Antibody variants against a Brachyspira GIY-YIG protein

The target is a GIY-YIG domain-containing protein from Brachyspira, or possibly one domain of it. The site spans helices, strands and loops, and mixes charged side chains with nonpolar ones. The binder is an antibody Fv.

Target sequence: MEDNKSYYVYIILCETDSYYTGITNDLINRFNKHAKGRGANYTKFRKPLRYLSAWKVENVNIALSVEHYIKSVDKKIKTMFIENKRLLKSYYIKEMKNKKKDFNINISIKSLSKKDIEYINNSVYNNTI

Starting design: VH: QVQLQESGPGLVKPSETLSLTCTVSGFVVRGYLLHWVRQAPGKGLEWLGVIEGEGRTGYNTPFTSRLTISVDTSKNQFSLKLSSVTAADTAVYYCARLELSAIAHWGQGTLVTVSS VL: EIVLTQSPDFQSVTPKEKVTITCRASQSISTDLHWYQQKPDQSPKLLIKHADTLASGIPSRFSGSGSGTDFTLTINSLEAEDAATYYCQQHKSKYLTFGQGTKLEIK

All structures and binding effects described here are inferred by computation, not observed in experiments. Residues are numbered sequentially along each chain, and each trial is compared with the parent, the best design up to that point.

1. What does proline in place of heavy-chain Arg56, in CDR-H2, do? Result: a large predicted loss, so the parent stands. The arginine lies against target Glu15 and forms a salt bridge with it. The variant cannot be placed reliably on the target, but proline removes the charge and restricts the backbone, and either could be costly.

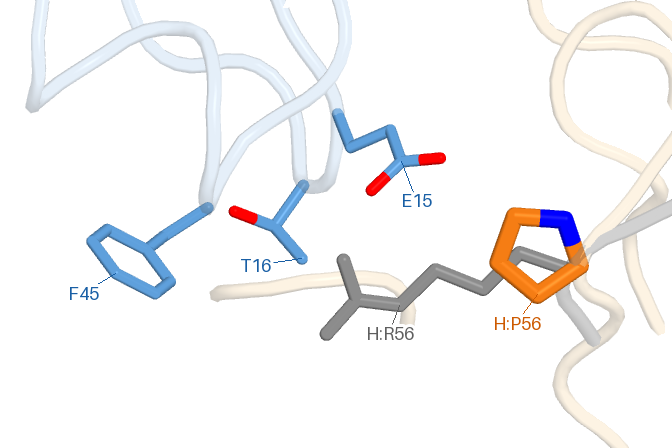
Proline in place of heavy-chain Arg56, with the old side chain gray, the new one orange, and target Glu15, Thr16 and Phe45 blue. Throughout, dashed lines are the polar contacts of just the one model drawn; a bond that most other predictions lack is treated as absent in the text.

2. How does leucine fare in place of heavy-chain Glu52, in the same loop? Result: it is expected to reduce affinity greatly and is dropped. The glutamate touches target Glu15 and hydrogen-bonds to the backbone of target Thr16. No dependable model of the new complex emerges, though leucine's inability to make that bond is a plausible cause.

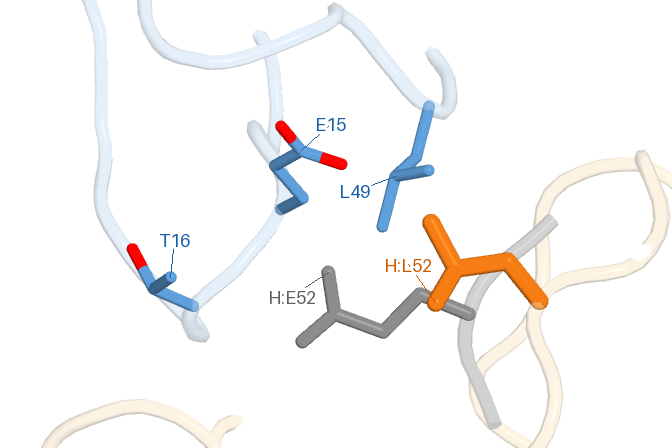
Leucine in place of heavy-chain Glu52, beside target Glu15, Thr16 and Leu49.

3. What about leucine in place of heavy-chain Ser101, in CDR-H3? Result: the predicted effect is strongly negative, and serine stays. Its hydroxyl hydrogen-bonds to target Asp17. The variant's contacts are uncertain, but a bulky hydrocarbon probably suits this carboxylate's surroundings poorly.

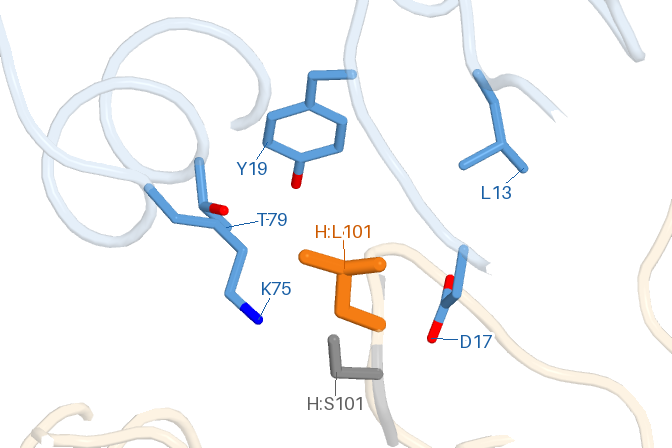
Leucine in place of heavy-chain Ser101, near target Asp17, Tyr19 and Lys75.

4. What follows from arginine in place of heavy-chain Leu33, in CDR-H1? Result: predicted affinity is about the same, and the parent is kept. Leucine rests against target Asp17 and Leu49, which arginine only grazes. Elsewhere, heavy-chain Leu100 loses some packing, while heavy-chain Glu99 and light-chain His50 gain hydrogen bonds to target Arg50 and Glu83, respectively. Such shifts may offset one another.

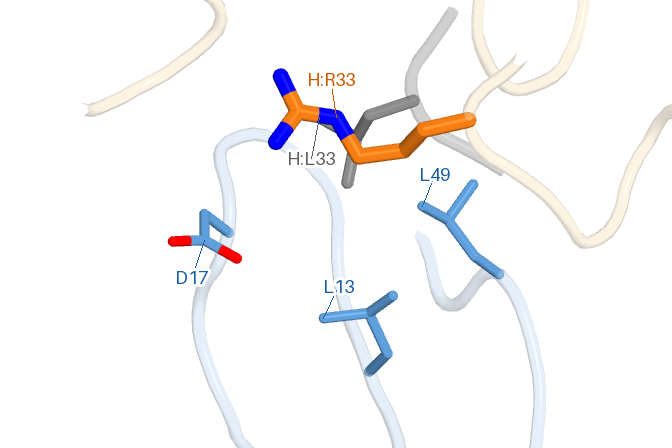
Arginine in place of heavy-chain Leu33, with target Leu13, Asp17 and Leu49.

5. What happens with glutamate in place of heavy-chain Gly31, also in CDR-H1? Result: it is predicted to destabilize the complex severely, so glycine remains. Glycine makes a backbone hydrogen bond with target Arg50. The variant has no trustworthy placement; one inference is that so close an approach leaves little room for a side chain.

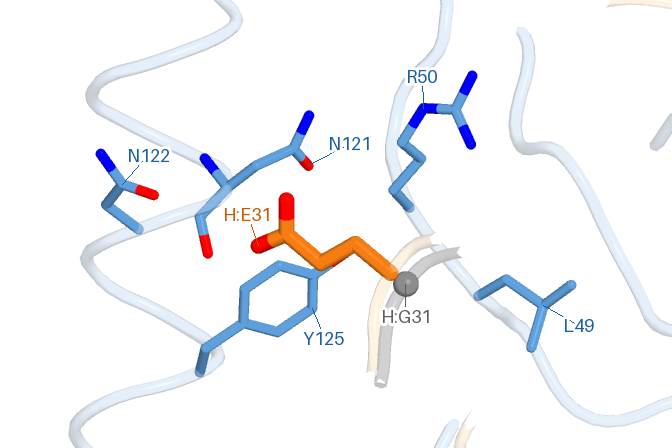
Glutamate in place of heavy-chain Gly31, overlaid on the parent's pose near target Leu49, Arg50 and Tyr125.

6. How does serine do in place of heavy-chain Glu52? Result: a predicted gain, and this variant becomes the parent. Where glutamate bonds to the backbone of target Thr16, serine hydrogen-bonds to target Glu15 and touches both it and target Leu49. Heavy-chain Glu54 now meets target Lys47 and Leu49, while heavy-chain Arg56 gains contact with target Thr16 but loses its salt bridge. Set beside leucine's showing, this suggests that the position favors hydrogen bonding, preferably from a small group that brings no negative charge next to target Glu15.

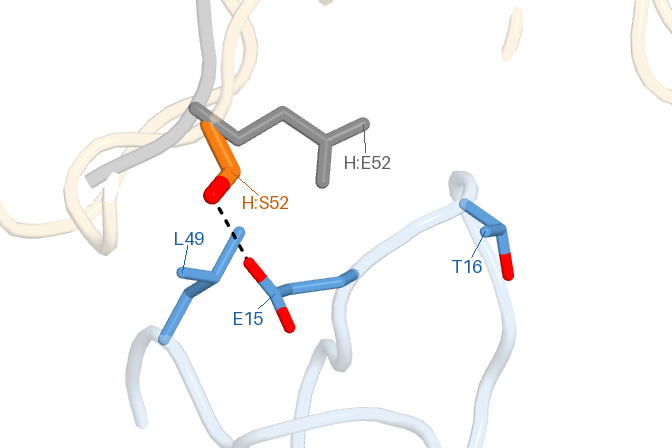
Serine in place of heavy-chain Glu52, beside target Glu15, Thr16 and Leu49.

7. What is the effect of isoleucine in place of heavy-chain Arg30, in CDR-H1? Result: it underperforms in silico by a wide margin and is set aside. Both residues lie against target Tyr125, but only arginine hydrogen-bonds to target Thr128. Heavy-chain Ser52 and Glu54 also lose packing around target Leu49, although the salt bridge from heavy-chain Arg56 returns. Arginine's long reach and polar tip seem to supply something that nonpolar contact alone cannot.

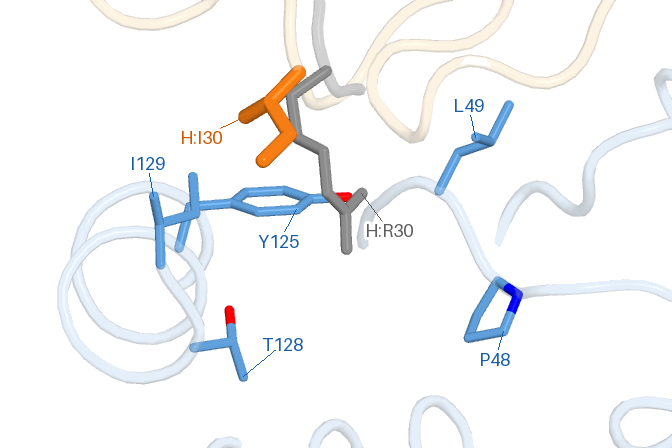
Isoleucine in place of heavy-chain Arg30, near target Leu49, Tyr125 and Thr128.

8. What does tyrosine in place of light-chain His50, in CDR-L2, do? Result: it is expected to enhance affinity and is carried forward. Tyrosine preserves histidine's packing against target Lys76 and Thr79 and adds a backbone hydrogen bond with that lysine. Target Glu15 also gains contact with heavy-chain Leu33 and a salt bridge with heavy-chain Arg56. The larger, hydroxyl-bearing ring may fit this target helix better, though the distant changes could contribute.

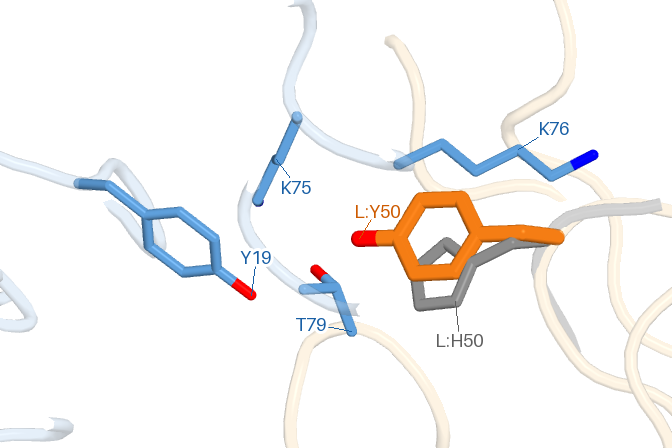
Tyrosine in place of light-chain His50, with target Lys75, Lys76 and Thr79.

9. How does valine fare in place of heavy-chain Leu100, in CDR-H3? Result: the predicted effect is neutral, and leucine stays. Leucine touches target Leu52, Thr79, Ile82 and Glu83, whereas valine reaches only Ile82. Heavy-chain Ser101 also loses a hydrogen bond to target Lys75. The contacts do not explain why these losses are tolerated.

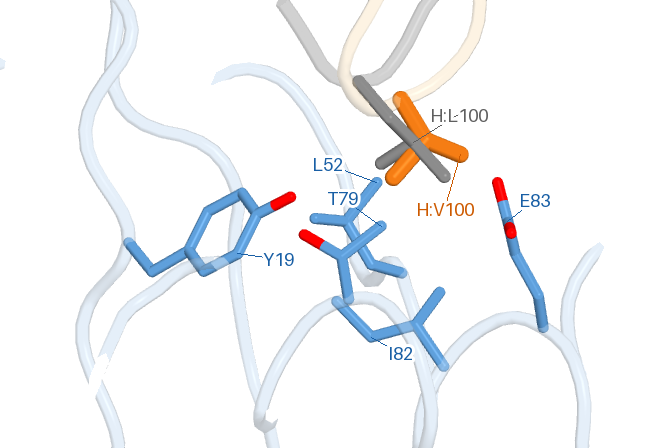
Valine in place of heavy-chain Leu100, among target Leu52, Thr79, Ile82 and Glu83.

10. And glycine in place of heavy-chain Leu100? Result: a predicted loss, leaving the parent unchanged. Leucine's packing gives way to glancing contact with target Tyr19, Lys75 and Thr79. Heavy-chain His35 gains a hydrogen bond to target Asp17, but heavy-chain Glu99 comes near the like charge of target Glu83. Since valine is tolerated, the position probably needs some nonpolar bulk, with latitude in size.

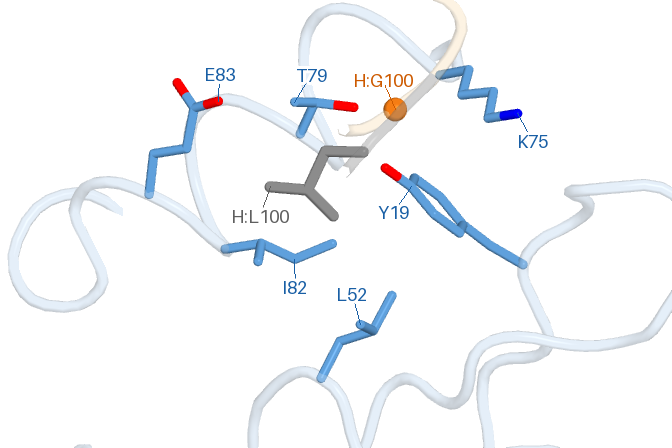
Glycine in place of heavy-chain Leu100, among target Tyr19, Lys75, Thr79 and Ile82.

11. What comes of arginine in place of light-chain His91, in CDR-L3? Result: it is expected to reduce affinity sharply, so histidine is retained. Histidine sits against target Asp17 and hydrogen-bonds to it. Arginine could in principle pair with aspartate, but no reliable arrangement is found. Perhaps it is too long for the space.

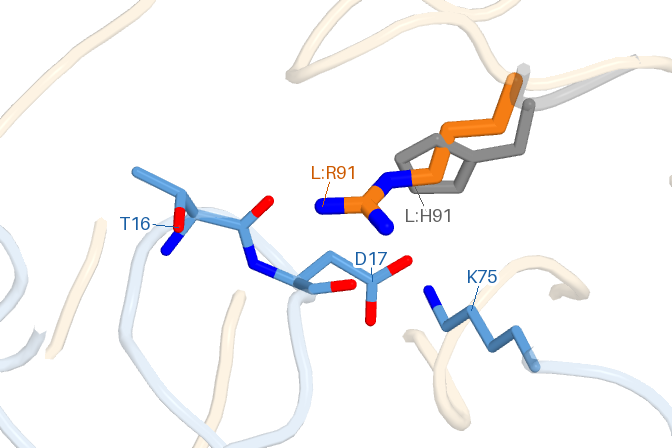
Arginine in place of light-chain His91, overlaid on the parent's pose near target Thr16, Asp17 and Lys75.

12. What about isoleucine in place of heavy-chain Glu54, in CDR-H2? Result: it outperforms the parent in silico and takes over that role. Isoleucine keeps glutamate's contacts with target Lys47 and Leu49 and adds target Glu15. Heavy-chain Arg30 gains hydrogen bonds to target Thr128 and the backbone of target Leu49, while heavy-chain Arg56 trades its salt bridge with target Glu15 for a backbone hydrogen bond. Better nonpolar packing and one less acid near that glutamate are likely reasons.

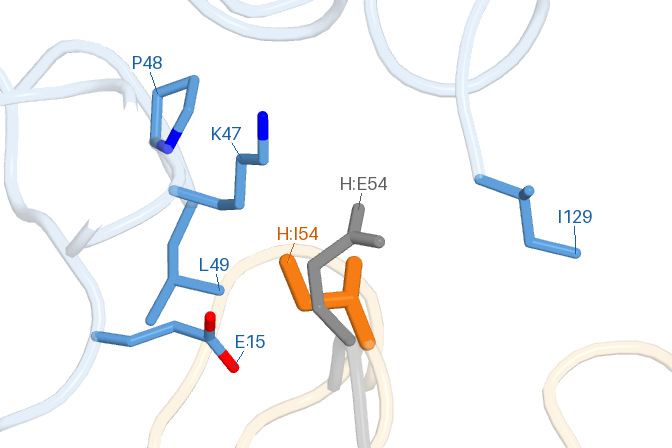
Isoleucine in place of heavy-chain Glu54, beside target Glu15, Lys47 and Leu49.

13. How does asparagine do in place of heavy-chain Tyr32, in CDR-H1? Result: there is no appreciable predicted change, and tyrosine is kept. The ring's packing against target Arg50 is exchanged for a hydrogen bond. Any benefit may be cancelled as heavy-chain Arg97 nears that positive residue and heavy-chain Arg30 and Arg56 each lose a hydrogen bond.

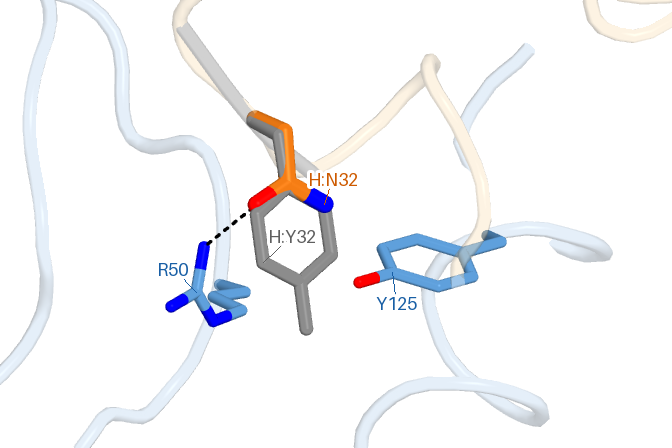
Asparagine in place of heavy-chain Tyr32, with target Arg50 and Tyr125.

14. What happens with tyrosine in place of light-chain Lys49, in the framework? Result: it roughly ties the parent in silico and is not adopted. Lysine's salt bridge with target Glu83 becomes a hydrogen bond plus packing, apparently an even trade.

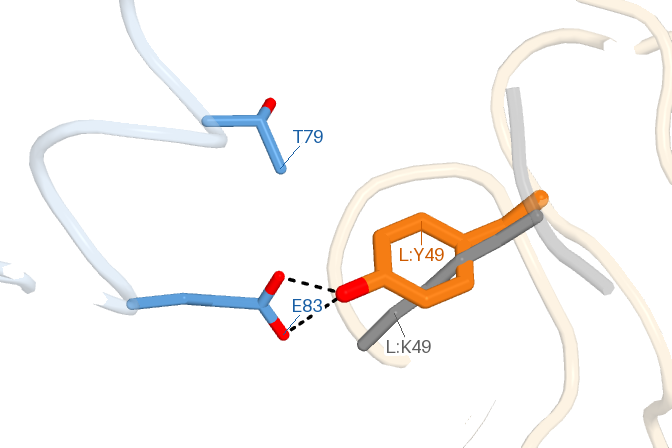
Tyrosine in place of light-chain Lys49, near target Thr79 and Glu83.

The best design overall comes from trial 12. It carries serine in place of heavy-chain Glu52, isoleucine in place of heavy-chain Glu54 and tyrosine in place of light-chain His50, for a large predicted gain over the start.

Final design: VH: QVQLQESGPGLVKPSETLSLTCTVSGFVVRGYLLHWVRQAPGKGLEWLGVISGIGRTGYNTPFTSRLTISVDTSKNQFSLKLSSVTAADTAVYYCARLELSAIAHWGQGTLVTVSS VL: EIVLTQSPDFQSVTPKEKVTITCRASQSISTDLHWYQQKPDQSPKLLIKYADTLASGIPSRFSGSGSGTDFTLTINSLEAEDAATYYCQQHKSKYLTFGQGTKLEIK

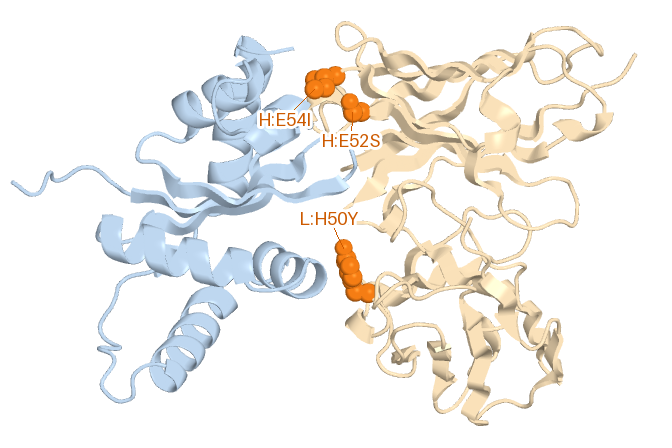
The whole final complex, with the target pale blue, the binder pale orange and the side chains that differ from the start as orange spheres.

What, then, does this target want? Around target Glu15 and Leu49, the predictions favor a small, neutral hydrogen-bonding residue at heavy-chain 52, a nonpolar one at heavy-chain 54, and arginine over proline at heavy-chain 56. Target Asp17 is well served by compact polar partners, heavy-chain Ser101 and light-chain His91. Along the target helix bearing Lys76 and Thr79, they favor tyrosine at light-chain 50 and an aliphatic side chain at heavy-chain 100. They also favor keeping heavy-chain Arg30 by target Tyr125 and Thr128, and heavy-chain Gly31 by target Arg50.

Heavy-chain 32 and 33 and light-chain 49 each tolerate the one replacement tried. The predictions weigh against acids near target Glu15, added bulk at heavy-chain 31 or 101 or light-chain 91, purely nonpolar side chains at heavy-chain 30 or 52, and removing the side chain at heavy-chain 100.